The target is the bacterial group 1 truncated hemoglobin GlbN.

Target sequence: MVALIALGSHTAFAQGKTEEKQASLYERLGGLAPISVVVSDFIDALVPDAVLNANPAIDAARKRVPAPYLKYHVTALVCQATGGPCQYHGRTMKEAHAHLNITEREWDRMVTIFKEILAKHNVPVKETEELLAIVGSTKADIVVAKSGK

Starting antibody Fv, with heavy chain (HC) and light chain (LC) each numbered sequentially: VH: EVQLQESGPSLVKPSQTLSLTCSVTGDSVTSDKWSWIRKFPGNKLEYMGYISKLGWTIYHPSLKSRISITRDTSKNQYYLQLNSVTTEDTATYYCASGFGDVWGAGTTVTVSS VL: DIVLTQSPATLSVTPGDSVSLSCRASQSVVNNLHWYQQKSHESPRLLIKYANKLESGIPSRFSGSGSGTDFTLSINSVETEDFGMYFCQQREYLPITFGGGTKLEIK

All structures and binding effects described here are computed, and none has been measured.

The first step, LC Tyr93→Trp, is far inferior by the score to the starting design, which remains the baseline. In CDR-L3, the tyrosine rests against Asn122 and Pro124 in a loop of the target. With tryptophan, the complex cannot be modelled reliably, so there are no new contacts to compare. The larger indole may fit this loop poorly.

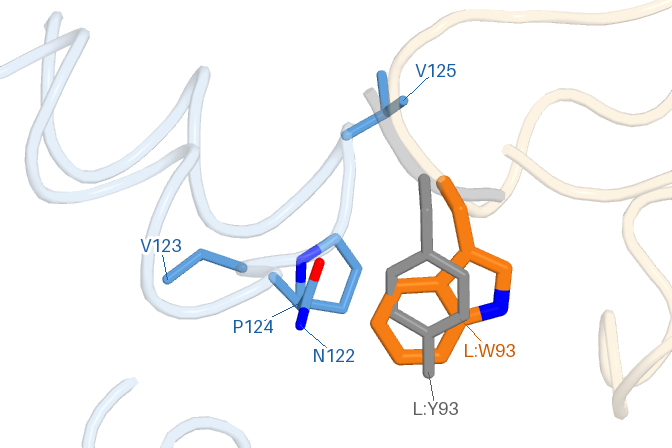
LC Tyr93→Trp, with the old side chain in gray, the new one in orange, and target Asn122, Val123, Pro124 and Val125 in blue. Throughout, dashed lines are the polar contacts of just the one model drawn; only those that persist from model to model count as bonds in the text.

HC Ile58→Tyr also scores as far inferior and is dropped. This CDR-H2 isoleucine only grazes target Lys115, Thr128 and Leu132, and the tyrosine variant has no dependable binding geometry. One reading is that light contact does not mean there is room for a long, rigid ring.

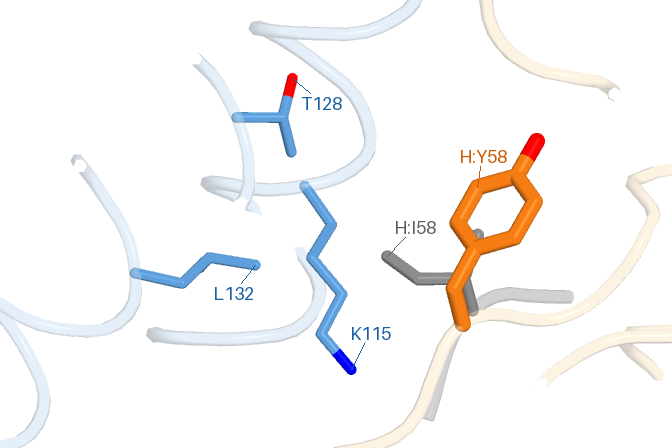
HC Ile58→Tyr beside target Lys115, Thr128 and Leu132.

With HC Trp56→Phe, the design is superior by the score and becomes the baseline. The CDR-H2 tryptophan lies against target Val111, Leu132 and Gly136, all in helices, and donates a hydrogen bond to the backbone of Leu132. Phenylalanine cannot make that bond, and it settles against target Glu129 and Leu132. The smaller ring may sit comfortably enough on this helical surface to outweigh the lost interactions, though the contacts alone do not explain the gain.

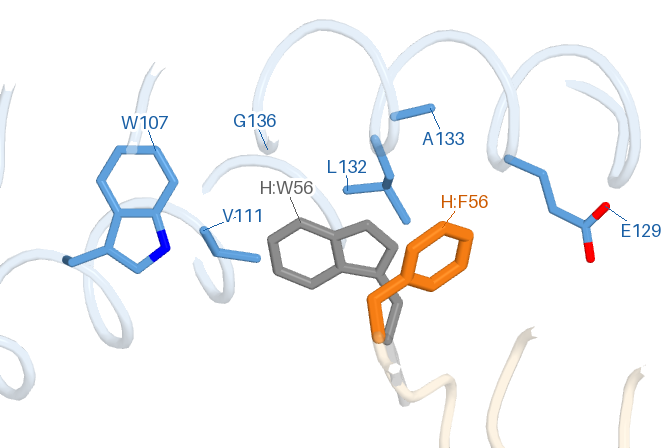
HC Trp56→Phe among target Trp107, Val111, Glu129, Leu132, Ala133 and Gly136.

Next, HC Tyr50→Gln proves inferior by the score, so the tyrosine stays. From CDR-H2, it both hydrogen-bonds to target Glu129 and presses against it, whereas glutamine keeps only the hydrogen bond. The neighbours shift too: HC Phe56 trades its contact with target Glu129 for Gly136, and HC Ile58 trades target Lys115 for Leu132. This suggests that a flexible amide can supply the polar group but not the support that the ring provides.

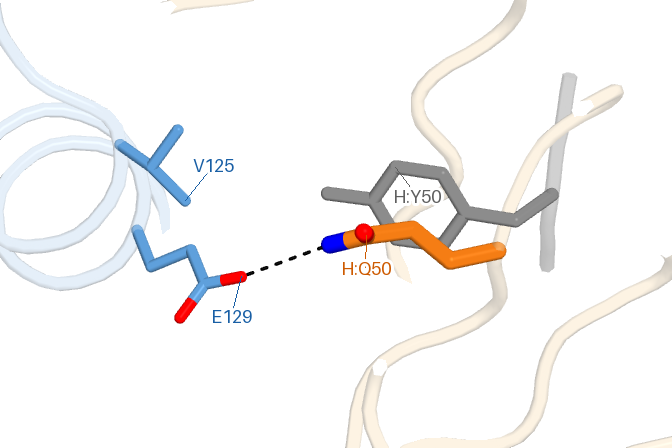
HC Tyr50→Gln with target Val125 and Glu129.

The score rates HC Lys33→Arg as superior, and the substitution joins HC Phe56 in the baseline. The CDR-H1 lysine already forms a salt bridge with target Glu129. Arginine preserves the bridge and also lies against the glutamate. Its broad, flat guanidinium group probably covers the acidic side chain better than the small ammonium tip of lysine, while carrying the same charge.

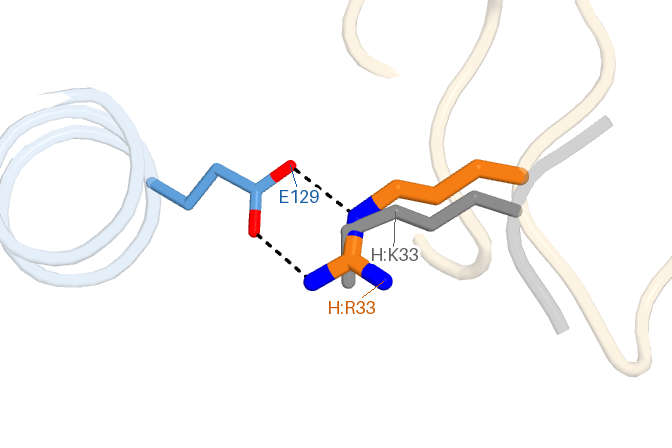
HC Lys33→Arg next to target Glu129.

LC Tyr93→Trp comes up again on this updated baseline and is inferior by the score, so it is not kept. This time the complex can be interpreted: tryptophan meets target Asn122 and Pro124 just as tyrosine does, and HC Thr57 picks up a hydrogen bond to target Lys115. These contacts do not account for the decline. The bigger ring reaches no new partner, and it loses in both backgrounds.

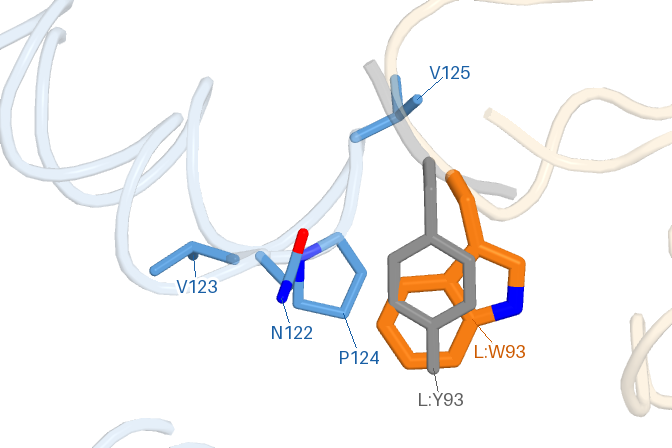
LC Tyr93→Trp along target Asn122, Val123, Pro124 and Val125.

At the same position, LC Tyr93→Asn is far inferior to the baseline by the score. Where tyrosine leans on target Asn122 and Pro124, asparagine merely brushes the stretch from Asn122 to Val125. Aromatic rings often stack well on proline, and a short polar amide probably cannot replace that surface. Taken with the tryptophan results, this points to a preference for a ring of tyrosine's size, and LC Tyr93 is retained.

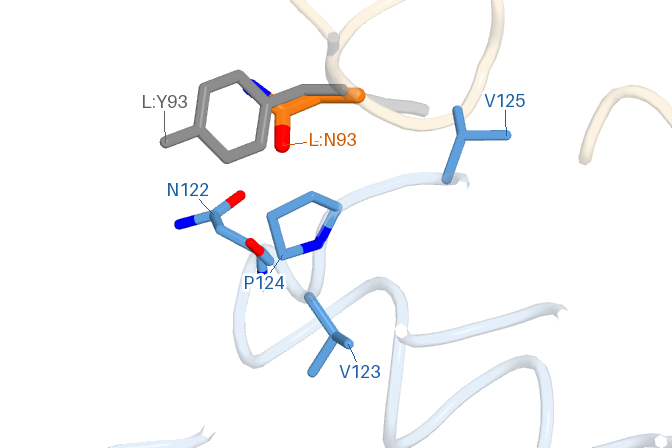
LC Tyr93→Asn facing target Asn122, Val123, Pro124 and Val125.

HC Tyr50→Gly gives a far inferior score and is discarded. Glycine removes the whole side chain that bonds to and rests on target Glu129, and no trustworthy arrangement of the complex emerges. An empty space beside the glutamate, or a looser backbone in CDR-H2, could be responsible.

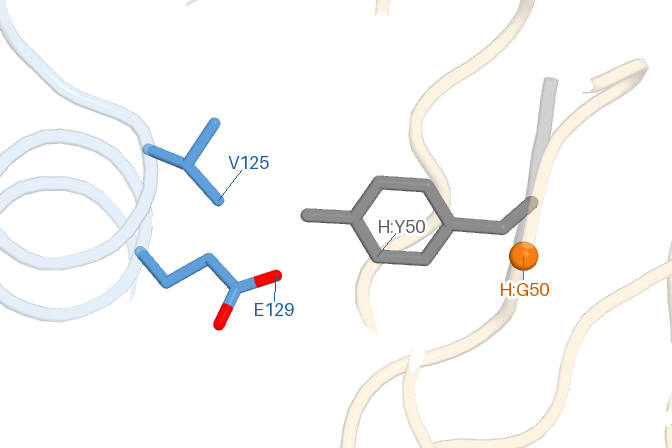
HC Tyr50→Gly near target Val125 and Glu129.

By the score, HC Tyr50→Arg is likewise far inferior, and the baseline holds. Arginine could in principle replace tyrosine's contacts with a salt bridge to target Glu129, but the antibody's placement becomes uncertain. With HC Arg33 already on that glutamate, another long cation may bring crowding or repulsion. Complementary charge does not appear to be enough here.

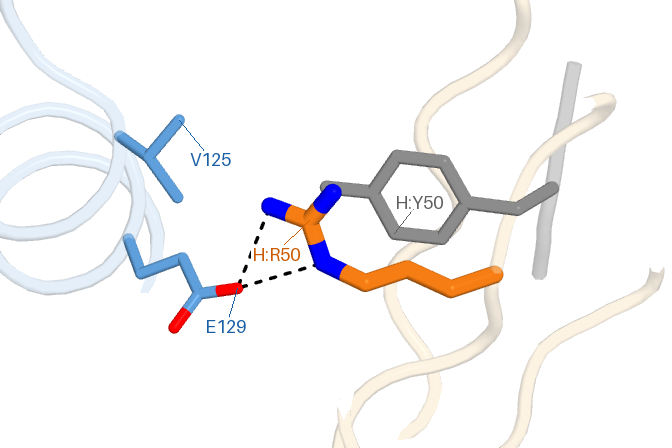
HC Tyr50→Arg shown with target Val125 and Glu129.

Back in CDR-L3, LC Arg91→Met scores as inferior, and arginine is kept. Both residues make only glancing contact with target Val125, so the interface offers no clear explanation. The arginine may matter indirectly, through its charge or by supporting the shape of the antibody loop.

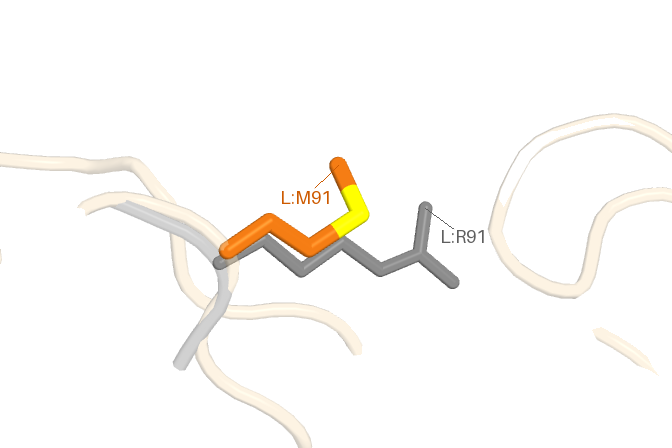
LC Arg91→Met, with no target residue close enough to be drawn.

The neighbouring substitution LC Glu92→Met is about level with the baseline by the score and is not adopted. The glutamate's backbone hydrogen-bonds to the backbone of target Val125. Methionine keeps that bond and adds contact with target Pro124, to no evident benefit. The position seems to work mainly through its main chain, which would explain why such different side chains fare alike.

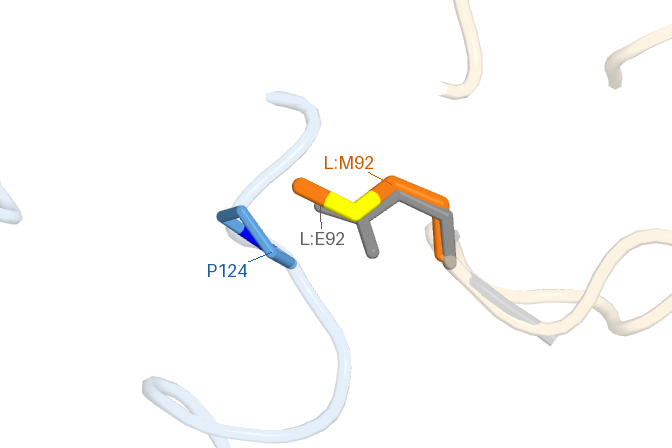
LC Glu92→Met beside target Pro124.

LC Leu94→Tyr comes out superior by the score and is carried forward with HC Arg33 and HC Phe56. Leucine sits against target Val125 and Thr128, in the helix that follows the target's loop, and tyrosine has the same partners. The gain therefore cannot be traced to a new contact. The broader aromatic face may simply cover this patch more fully.

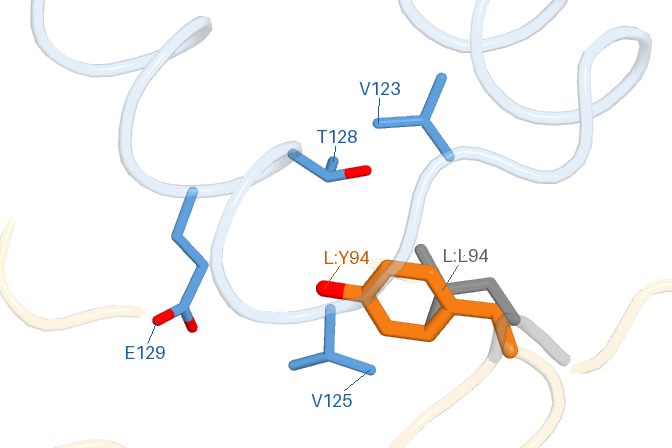
LC Leu94→Tyr among target Val123, Val125, Thr128 and Glu129.

Against this new baseline, HC Ser31→Arg leaves the score essentially unchanged, and serine stays. Neither residue at this CDR-H1 position holds a lasting contact with the target. The added length and positive charge apparently find no partner.

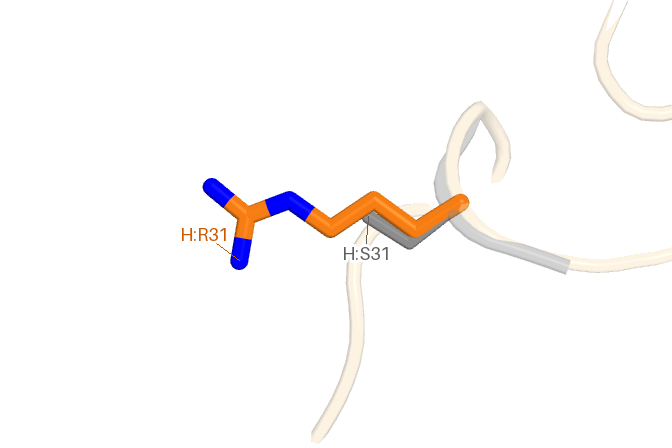
HC Ser31→Arg, with no target residue near enough to appear.

HC Tyr50→Phe is far inferior by the score and is set aside. In the current baseline, the tyrosine's contact is its hydrogen bond to target Glu129. Phenylalanine lacks only the hydroxyl that makes this bond, yet the modelled complex is no longer reliable. Among the replacements here, glutamine keeps the bond and suffers a smaller setback than glycine, arginine or phenylalanine, although on an earlier baseline. The likely requirement is a well-placed hydrogen-bond donor, best held by a rigid ring.

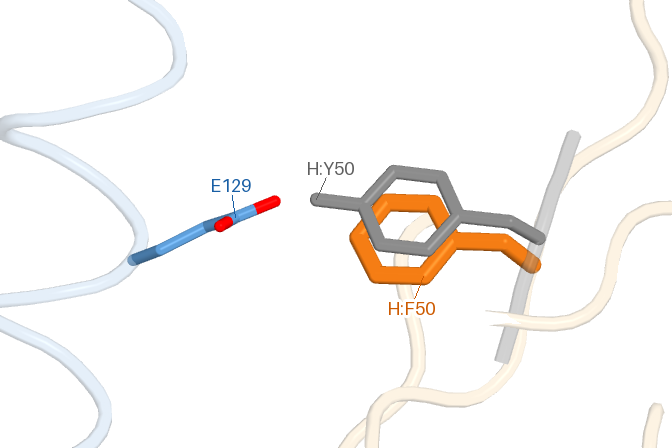
HC Tyr50→Phe opposite target Glu129.

For HC Lys53→Glu, the score is about the same as the baseline's, and lysine is retained. Neither side chain engages the target consistently. Indifference to a full charge reversal suggests that this CDR-H2 position contributes little to predicted binding, even though its neighbour HC Leu54 touches target Ala133.

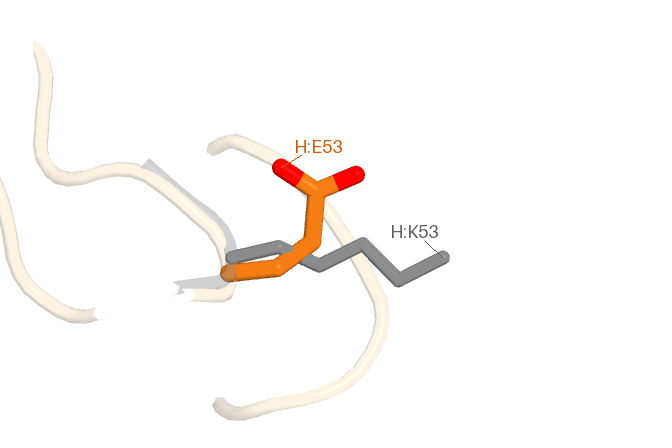
HC Lys53→Glu, with no target residue within drawing range.

The best design overall is HC Lys33→Arg / HC Trp56→Phe / LC Leu94→Tyr. It is far superior to the starting design by the score, and its interface is predicted with confidence.

Final design: VH: EVQLQESGPSLVKPSQTLSLTCSVTGDSVTSDRWSWIRKFPGNKLEYMGYISKLGFTIYHPSLKSRISITRDTSKNQYYLQLNSVTTEDTATYYCASGFGDVWGAGTTVTVSS VL: DIVLTQSPATLSVTPGDSVSLSCRASQSVVNNLHWYQQKSHESPRLLIKYANKLESGIPSRFSGSGSGTDFTLSINSVETEDFGMYFCQQREYYPITFGGGTKLEIK

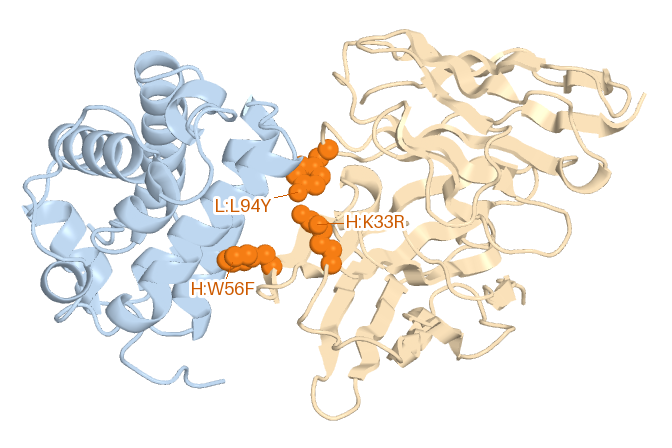
The whole final complex, with the target in pale blue, the antibody in pale orange, and the substituted side chains HC Arg33, HC Phe56 and LC Tyr94 as orange spheres.

The predictions favor a binder organized around target Glu129, with arginine at HC 33 for a close-fitting salt bridge and tyrosine at HC 50 for a hydrogen bond. On the nearby helical surface they prefer phenylalanine to tryptophan at HC 56, where the ring lies against target Val111 and Leu132 in the final model. HC Leu54 on target Ala133, HC Phe99 on target Val125, and the hydrogen bond from the backbone of HC Thr57 to target Lys115 complete the heavy-chain interface, though no step varies these positions.

In the light chain, the predictions favor tyrosine at LC 93 against target Pro124 and tyrosine at LC 94 against target Val125 and Thr128. LC 92 bonds to target Val125 through its backbone and accepts either glutamate or methionine. The substitutions to avoid, as computed, are glutamine, glycine, arginine or phenylalanine at HC 50, tryptophan or asparagine at LC 93, tyrosine at HC 58, and methionine at LC 91. Changing the charge at HC 31 or HC 53, which lack a stable target partner, brings no predicted benefit.